Q: What chemical problem does this site pose to a binder?
A: The target is a GntR-family transcriptional regulator from Actinomycetes, and the binder is a minibinder of 65 residues. The site is mixed. One stretch of target strand shows greasy and aromatic side chains, and charged residues lie close beside it. A binder has to cover the greasy part with matching side chains, answer the charges with opposite ones, and line up its own backbone with the target's exposed strands.

Q: What are the two starting sequences?
A: They are given here, each numbered from its first residue.
Target sequence: MAGQPEVEDSRPTKQSQVVSRLRTLADTLGSGAMLPTERTLAEEWGVARMTVRGAIAVLTREGRLRAEQGRGTFVRPPAIALRVRLGSFADEVKRAQLNPTTRTLERSLDDAPPEAVRAHLRLRAGAAAVRLDRLRLGDGNPLALERVWLPASLARPLLKGEPPASLYGWLGDRGHLPDAGEESVVVGFPTAPEQHHLAISSAAPIVRLTRRATAAGVPVEYAEAVLPADRYELWFPLAAGPDGRLTAAPEAR
Starting binder: MSDDVARIRFFPDGTVEIRLADGRVFEFDADNLRIIARGNELSVQQDDNVFIFRADSVERFELER

Modelled complex:
Amino acid sequence: MAGQPEVEDSRPTKQSQVVSRLRTLADTLGSGAMLPTERTLAEEWGVARMTVRGAIAVLTREGRLRAEQGRGTFVRPPAIALRVRLGSFADEVKRAQLNPTTRTLERSLDDAPPEAVRAHLRLRAGAAAVRLDRLRLGDGNPLALERVWLPASLARPLLKGEPPASLYGWLGDRGHLPDAGEESVVVGFPTAPEQHHLAISSAAPIVRLTRRATAAGVPVEYAEAVLPADRYELWFPLAAGPDGRLTAAPEAR
Amino acid sequence: MSDDVARIRFFPDGTVEIRLADGRVFEFDADNLRIIARGNELSVQQDDNVFIFRADSVERFELER
């Protein structure tokens, strides 16, 4: 309809009511649990089997449920609302009521960082960067595979001793807390090492986040993170346009 | 701070959903989709189209070749 956005019907449909009930059941059962059959749920809830099937399809599309061929339908963890900003990943995991832990996979001097890394960090030809590879976990389950490059002039101390609990804390203590940056998001599929570290199949979609960050105009961080897409909802802050003008919008559904 | 955020959800069928605080929903195919967050603005590019999401507006531009 030209000039008017669609208004969501405020009354719950039968399917939306069953979806809500199914979501509550999934929360109660917990991740890894097998869902009762469509027939069992239809009988217990007094609803049509097609309505239950529709509700299961909704949660399966969301990644909250997964059908396993010949084995049944299983509950998956709820999506983590990840705020995309300069800050602590561990804090976002805690906000999602998970216990964050980190496994350092590699700390090295990278003598040949990718061109995009050299460009952002303003490295001279042949200059090295410190590379830090980490697996981020919540309640013992892989959540993100990270690779970070930092200027060697700044970060060489990271190559020895105990890894810092917080990279941003470490940078901040040295007067290099990132305060500006750009984050890009690409959807894709995992490489074989990513499949291994994240414990996901080649068919599982992932999100690749790339961060280019500066501290007081000085480039300090180029970071890549691979996230299992079905574990996350990404939240990005927005601001109003310059004069509050309404503009033509793309088709909304 | 403001509750003006874009929420981006990724679905196994390759759909990418961008939901605005005012309830509007935009769907994209994951193929050839690039999203850039800079400041408090979200730039979404798919093929030759660029969408700029702000709290009170969505603008669409067509890239020149």
């Amino acid at each position: 309809m030209a000039g008017q956005p669609e208004v969501e019907d405020s009354r719950p449909t039968k399917q939306s009511q069953v979806v809500s009930r199914l979501r509550t059941l999934a929360d109660t059962l917990g991740s890894g649990a097998m869902l009762p059959t469509e027939r069992t749920l239809a009988e217990e809830w007094g609803v049509a089997r097609m309505t239950v099937r529709g509700a299961i399809a909704v949660l399966t599309r969301e990644g909250r449920l997964r059908a396993e061929q010949g084995r049944g339908t299983f509950v998956r963890p709820p999506a983590i609302a990840l705020r995309v900003r300069l800050g602590s990943f561990a804090d976002e995991v805690k906000r999602a009521q998970l216990n964050p832990t980190t496994r350092t996979l590699e700390r090295s001097l990278d003598d040949a960082p990718p061109e995009a890394v050299r460009a952002h960090l303003r490295l001279r030809a042949g200059a090295a960067a410190v590379r830090l590879d980490r697996l981020r976990l919540g309640d013992g389950n892989p959540l993100a595979l990270e690779r970070v490059w930092l200027p060697a002039s700044l970060a060489r101390p990271l190559l020895k001793g105990e890894p810092p609990a917080s990279l941003y804390g470490w940078l901040g203590d040295r007067g290099h807390l990132p305060d500006a940056g750009e984050e890009s998001v690409v959807v894709g599929f995992p490489t074989a090492p990513e499949q291994h570290h994240l414990a996901i199949s080649s068919a599982a979609p992932i999100v690749r986040l790339t961060r280019r960050a500066t501290a007081a105009g000085v480039p300090v961080e180029y970071a890549e993170a691979v996230l299992p897409a079905d574990r996350y909802e990404l939240w990005f802050p927005l601001a109003a346009g310059p004069d509050g003008r309404l503009t033509a919008a793309p088709e909304a559904r | 701070m403001s509750d003006d955020v874009a929420r981006i959800r990724f679905f196994p069928d390759g759909t990418v959903e961008i939901r605005l605080a005012d309830g509007r929903v935009f769907e994209f195919d994951a193929d050839n989709l690039r999203i850039i967050a800079r400041g408090n603005e979200l730039s979404v590019q798919q093929d030759d189209n660029v969408f700029i999401f702000r709290a009170d507006s969505v603008e669409r531009f067509e890239l020149e070749r």

Q: How does the starting binder meet the target?
A: Its first strand runs along target residues Leu234 to Leu238, with backbone hydrogen bonds from binder Asp4, Ala6 and Ile8. Binder Phe10 sits in a greasy patch that includes target Val187 and Val207. Binder Ile35 and Ala37 bond through their backbones to a second target strand, at Val185 and Glu183. Charge pairs join binder Arg38 to target Glu182, and binder Asp13 and Glu27 to target Arg61.

Q: How far can these answers be trusted?
A: Every structure and every verdict below comes from computation; nobody has measured binding here.

Asp4Glu

Q: How is the effect of Asp4Glu on binding to the target classified?
A: Decreased, by prediction, so the starting design remains the running best. Asp4 lies in the loop before the binder's first strand, where its backbone hydrogen-bonds to the backbone of target Leu238. The mutant's modelled pose is too uncertain to show what Glu4 does. Charge is unchanged and the side chain is only slightly longer, so the contacts don't explain the loss.

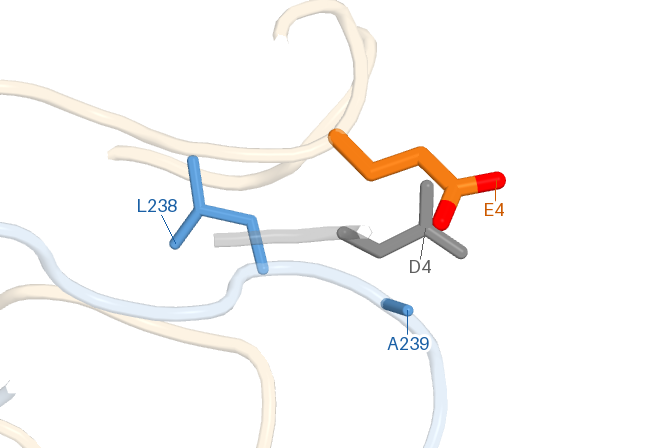
Close-up of Asp4Glu, with target residues Leu238 and Ala239. Here and below, any dashes link polar atoms that lie close in one sampled model; a bond that most other predictions lack is treated as absent in the text.

Arg7Tyr and Ile35Leu

Q: Would Arg7Tyr together with Ile35Leu likely compromise the binder's hold on the target?
A: Yes, the hold is predicted to weaken, and neither change is kept. In the running best, Arg7 on the first strand lies against target Glu233 and Trp235, while Ile35 on the fourth strand touches target Val185 and bonds to it through the backbone. No reliable contacts can be read for the mutant. One likely factor is that tyrosine gives up the positive charge beside Glu233, but the two changes came together and can't be judged apart.

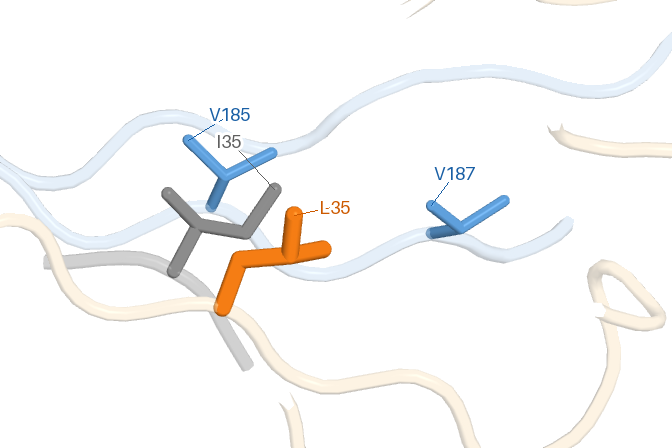
Close-up of Ile35Leu, with target residues Val185 and Val187.

Leu42Phe

Q: Is the Leu42Phe mutant expected to bind better or worse than the running best?
A: Worse, so Leu42 stays. This fifth-strand leucine rests against target Phe236. Phenylalanine is also greasy, but it is larger and flat, and perhaps the space beside Phe236 doesn't suit the extra bulk. The predicted pose is too unsure to confirm that.

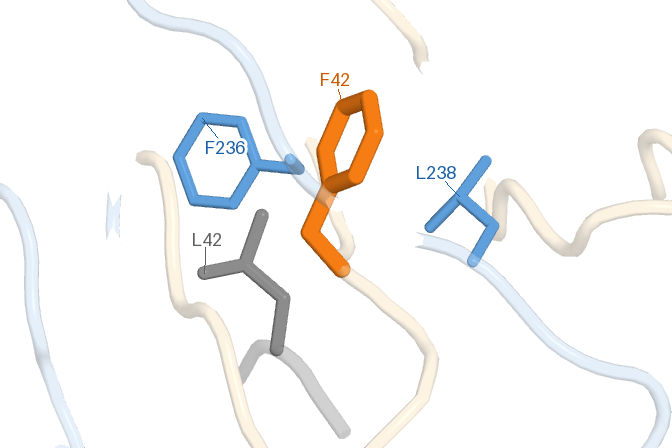
Close-up of Leu42Phe, with target residues Phe236 and Leu238.

Glu59Trp

Q: Which way does the computed affinity for the target move with Glu59Trp?
A: Downward, and the change is dropped. Glu59, on the seventh strand, has no steady contact with the target in the running best, so there is no lost interaction to point to. The mutant's pose is unsettled too. The contacts leave this result unexplained.

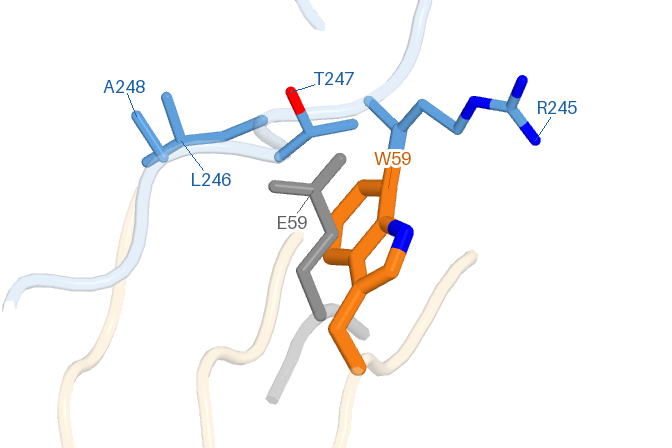
Close-up of Glu59Trp, with target residues Arg245, Leu246, Thr247 and Ala248.

Ile36Lys and Asn40Val

Q: How is the joint effect of Ile36Lys and Asn40Val on binding classified?
A: Decreased, according to the prediction, and the running best stands. Ile36, on the fourth strand, touches target Glu182. Asn40, in the loop that follows, lies against target Leu238 and Ala239 and bonds to Ala239 through its backbone. A lysine near Glu182 looks reasonable on charge alone, yet the pair fails. Replacing polar asparagine with greasy valine may be part of the cost, though nothing here separates the two changes.

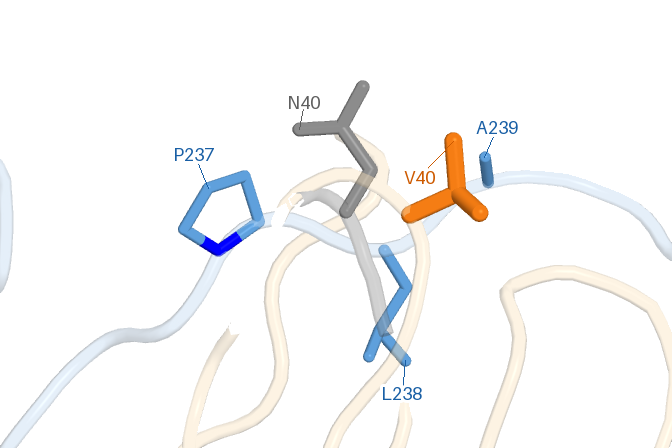
Close-up of Asn40Val, laid onto the earlier design's pose, with target residues Pro237, Leu238 and Ala239.

Val5Leu and Arg9His

Q: Would Val5Leu with Arg9His be likely to loosen the binder's hold?
A: Yes, a weaker hold is predicted, and both residues revert. Both lie on the first strand. Val5 covers target Phe236 and Pro237, and the side chain of Arg9 hydrogen-bonds to the backbone of target Glu62 while resting near Glu233. Histidine is shorter than arginine and carries less positive charge, which probably suits these acidic neighbors less well. The part played by Leu5 can't be isolated.

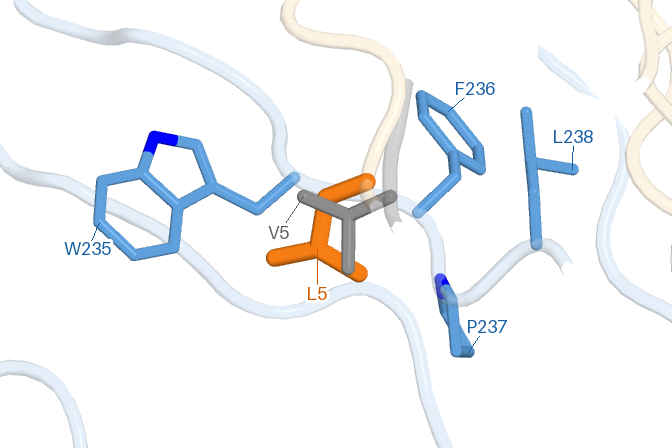
Close-up of Val5Leu, with target residues Trp235, Phe236, Pro237 and Leu238.

Arg7Gln and Asp13Tyr

Q: Does the mutant with Arg7Gln and Asp13Tyr look better or worse than the running best?
A: Worse, in the model's judgment, so neither change is carried forward. Arg7 sits by target Glu233 and Trp235, and Asp13, in a loop, forms a salt bridge with target Arg61. Both replacements are uncharged, so the mutant loses a charge suited to the target at each place. That is the likeliest reason, but how the loss divides between them is unknown.

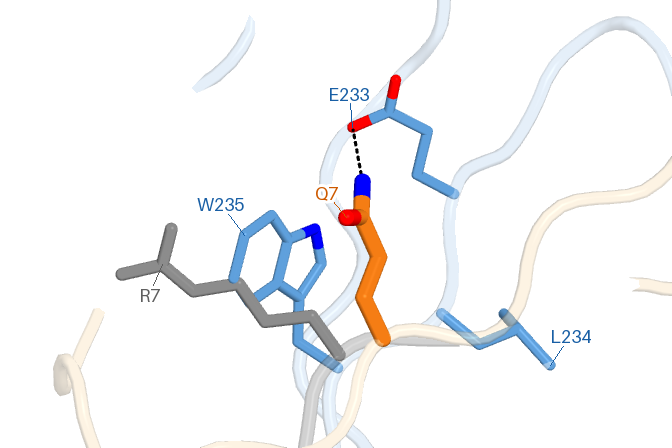
Close-up of Arg7Gln, with target residues Glu233, Leu234 and Trp235.

Ile8Val

Q: In which direction does the predicted affinity move with Ile8Val?
A: Upward, and this mutant becomes the running best. Val8, in the middle of the first strand, keeps what Ile8 had: the backbone hydrogen bond to target Leu234 and the contact with target Phe236. Elsewhere, binder Phe26 now touches target Pro5. Valine is slightly smaller and just as greasy, so it may simply fit better against Phe236.

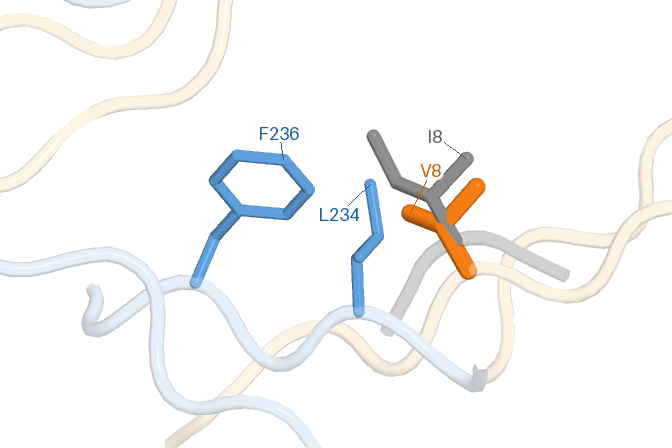
Close-up of Ile8Val, with target residues Leu234 and Phe236.

Phe10Val and Gly39Trp

Q: How is the effect of Phe10Val plus Gly39Trp on binding classified?
A: Strongly decreased, as predicted; the running best, now carrying Val8, is unchanged. Phe10 fills a greasy patch formed by target Val187, Val207, Ala229 and Leu234. Gly39, in a loop, has no steady target contact. Valine is much smaller than phenylalanine and probably leaves that patch poorly filled. The bulky Trp39 may also do harm, and the pair can't be untangled.

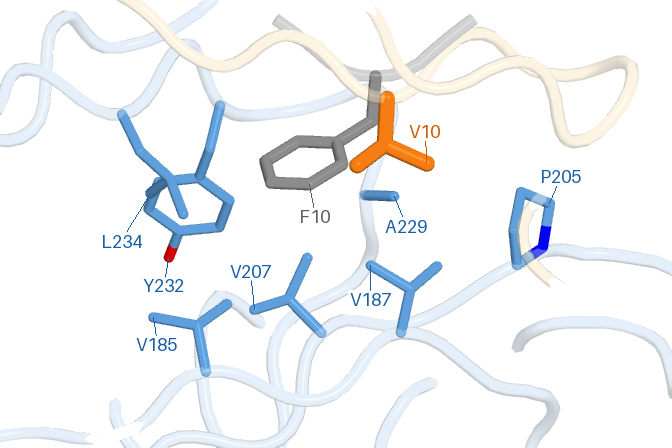
Close-up of Phe10Val, with target residues Val185, Val187, Pro205, Val207, Ala229, Tyr232 and Leu234.

Phe28Glu and Arg54Lys

Q: Would Phe28Glu and Arg54Lys together compromise the hold on the target?
A: Very likely; the hold is predicted to be far weaker, and both changes are discarded. Phe28, on the third strand, covers target Gly3, and Arg54, on the sixth, lies along target Gly241 and Pro242. Glutamate replaces a greasy ring with a charge, which seems the harsher swap, since lysine at least keeps arginine's positive charge. Still, only the pair was modelled.

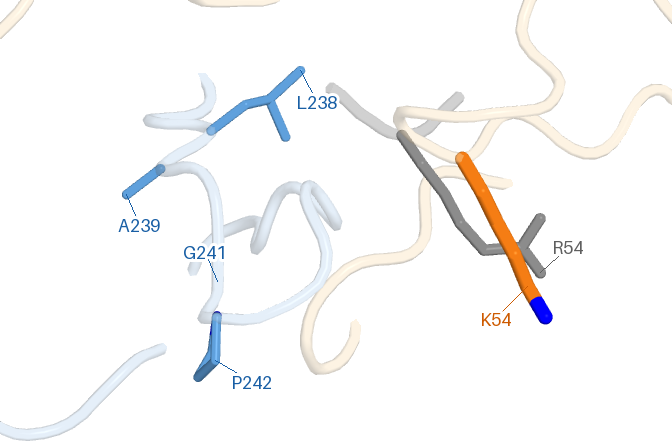
Close-up of Arg54Lys, with target residues Leu238, Ala239, Gly241 and Pro242.

Phe10Met

Q: Would the Phe10Met mutant bind better or worse than the running best?
A: Worse, the prediction says, and Phe10 is kept. This time the pose is readable. Met10 still touches target Val187 and Val207, but the contacts with Ala229 and Leu234 are gone. Methionine is greasy but has no ring, so it probably covers the patch less fully. In this mutant, binder Arg34 also comes close to target Arg212, a pairing of like charges.

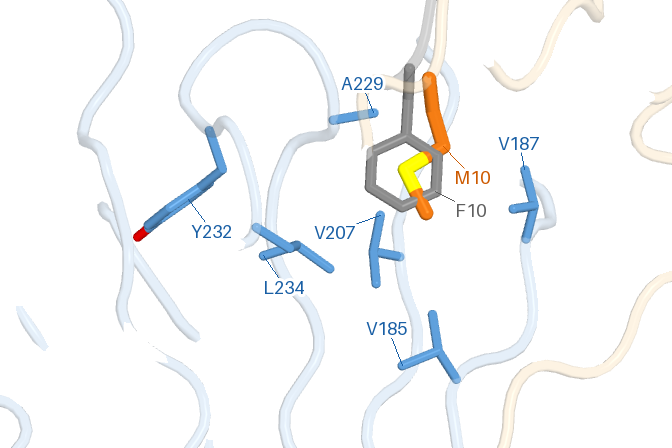
Close-up of Phe10Met, with target residues Val185, Val187, Val207, Ala229, Tyr232 and Leu234.

Phe26Leu and Arg34Met

Q: Which way does the modelled affinity go with Phe26Leu and Arg34Met?
A: Steeply downward, so the running best holds. Phe26, on the third strand, touches target Pro5, and Arg34, on the fourth, rests on target Val186. Leucine lacks the aromatic ring that lies against Pro5, which may account for some of the loss. The mutant's own contacts are unclear, and the share due to Met34 is unknown.

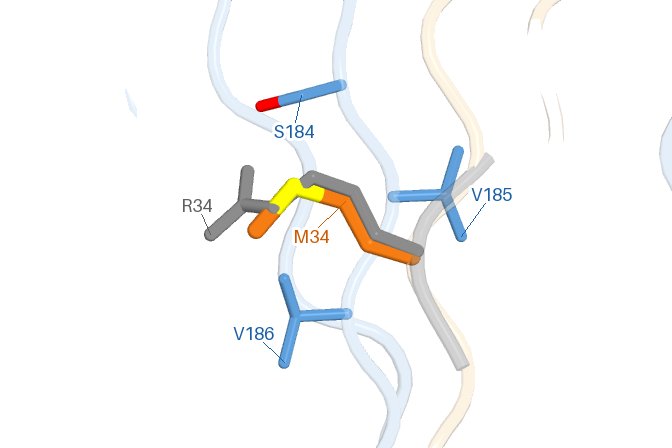
Close-up of Arg34Met, with target residues Ser184, Val185 and Val186.

Ala6Gln and Asn40Thr

Q: How is the effect of Ala6Gln with Asn40Thr on binding classified?
A: Decreased by a wide margin, on prediction, and both positions stay as they were. Ala6, on the first strand, bonds through its backbone to target Phe236 and touches target Leu238. Asn40 lies against target Leu238 and Ala239. Glutamine is larger and polar where a small greasy residue met a leucine, a plausible source of trouble. Thr40 may contribute as well.

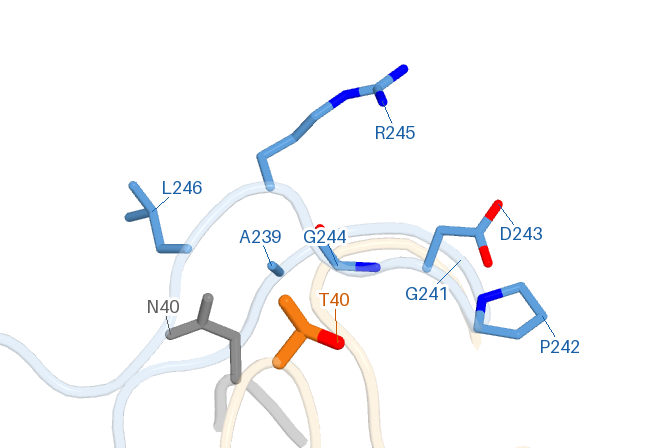
Close-up of Asn40Thr, laid onto the earlier design's pose, with target residues Ala239, Gly241, Pro242, Asp243, Gly244, Arg245 and Leu246.

Val8Glu

Q: Would Val8Glu be likely to compromise the binder's hold?
A: Yes, severely, if the model is right, and Val8 remains. Here a single change bears the whole result. Val8 lies against target Phe236, and a charged glutamate is probably a poor partner for that greasy ring. No dependable pose emerges to show where Glu8 would go.

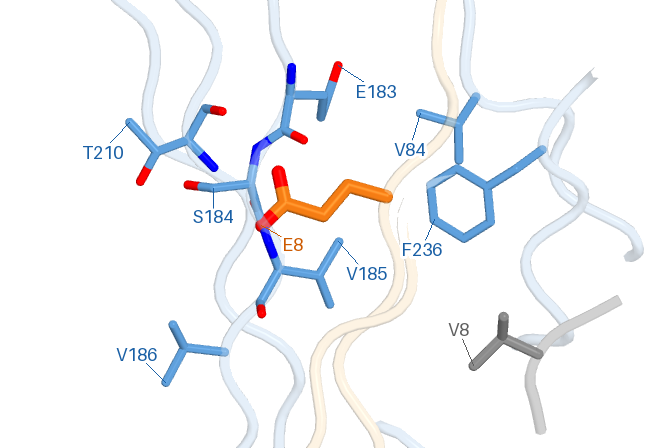
Close-up of Val8Glu, laid onto the earlier design's pose, with target residues Val84, Glu183, Ser184, Val185, Val186, Thr210 and Phe236.

Arg34Thr and Ile36Thr

Q: Is the mutant with Arg34Thr and Ile36Thr predicted to bind better or worse than the running best?
A: Far better, and both changes are carried forward in a new running best. On the fourth strand, Thr34 still touches target Val186 and Thr36 still touches target Glu182, just as Arg34 and Ile36 did. The contacts therefore don't explain so large a gain. Possibly a small, uncharged polar side chain suits this strand, but which threonine matters more is unknown.

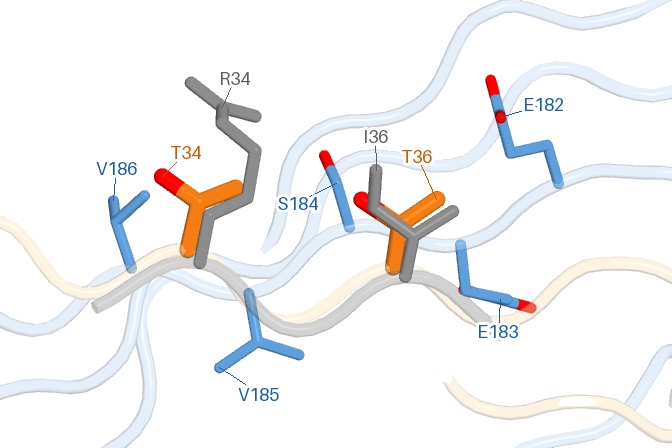
Close-up of Ile36Thr and Arg34Thr, with target residues Glu182, Glu183, Ser184, Val185 and Val186.

Val5Glu and Ser57Arg

Q: Which way does the expected affinity move with Val5Glu and Ser57Arg?
A: Sharply downward, and neither change is kept. Glu5 still lies against target Trp235 and Phe236, as Val5 does in the running best. Arg57, on the seventh strand, makes only a marginal contact with target Pro242, where Ser57 made none that lasted. Contact alone is evidently not enough: a charged side chain is probably a poor match for those aromatic rings. Arg57 may share the blame.

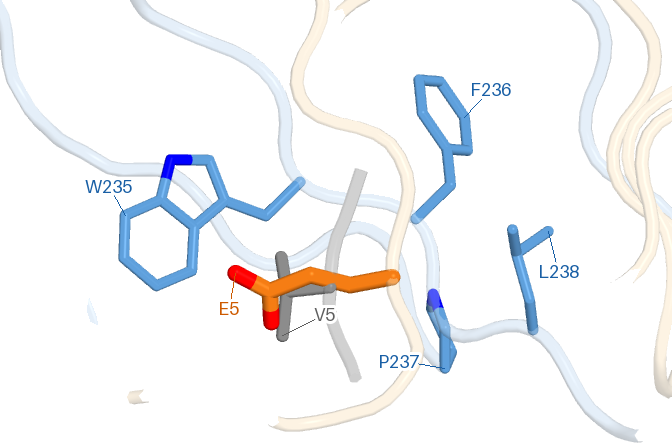
Close-up of Val5Glu, with target residues Trp235, Phe236, Pro237 and Leu238.

The final design

Q: Which design is the overall best?
A: It is the starting binder with Ile8Val, Arg34Thr and Ile36Thr, and it is predicted to bind far better than the start.
Final binder: MSDDVARVRFFPDGTVEIRLADGRVFEFDADNLTITARGNELSVQQDDNVFIFRADSVERFELER

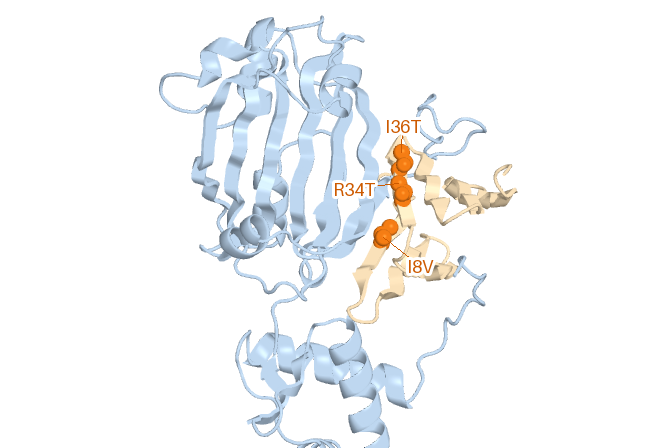
The whole final complex, target in pale blue and binder in pale orange, with the side chains that differ from the start as orange spheres.

What this target wants

Q: Which positions carry the interface, and what does each need?
A: The predictions favor a first strand that keeps small or medium greasy side chains at positions 5, 6 and 8, facing target Trp235, Phe236 and Leu238. Valine does best of the three residues tried at position 8. Position 10 favors phenylalanine: methionine alone lowers the prediction, and valine fails in a pair. Leu42 also looks better left alone beside Phe236. On the fourth strand, threonine at 34 and 36 is favored as a pair.

Q: Where does charge belong?
A: Arginine at 7 and 9 suits target Glu233 and Glu62, and Asp13 suits target Arg61, though the evidence comes from paired changes. Arg38 keeps its salt bridge with target Glu182 in the final model and was never varied.

Q: What is best avoided?
A: Glutamate against the aromatic strand is the clearest warning: it fails alone at position 8 and in company at position 5. Replacing Asn40 fails twice, each time beside another change. Even mild swaps such as Asp4Glu can cost predicted binding for reasons the contacts don't show, so a conservative change still needs testing.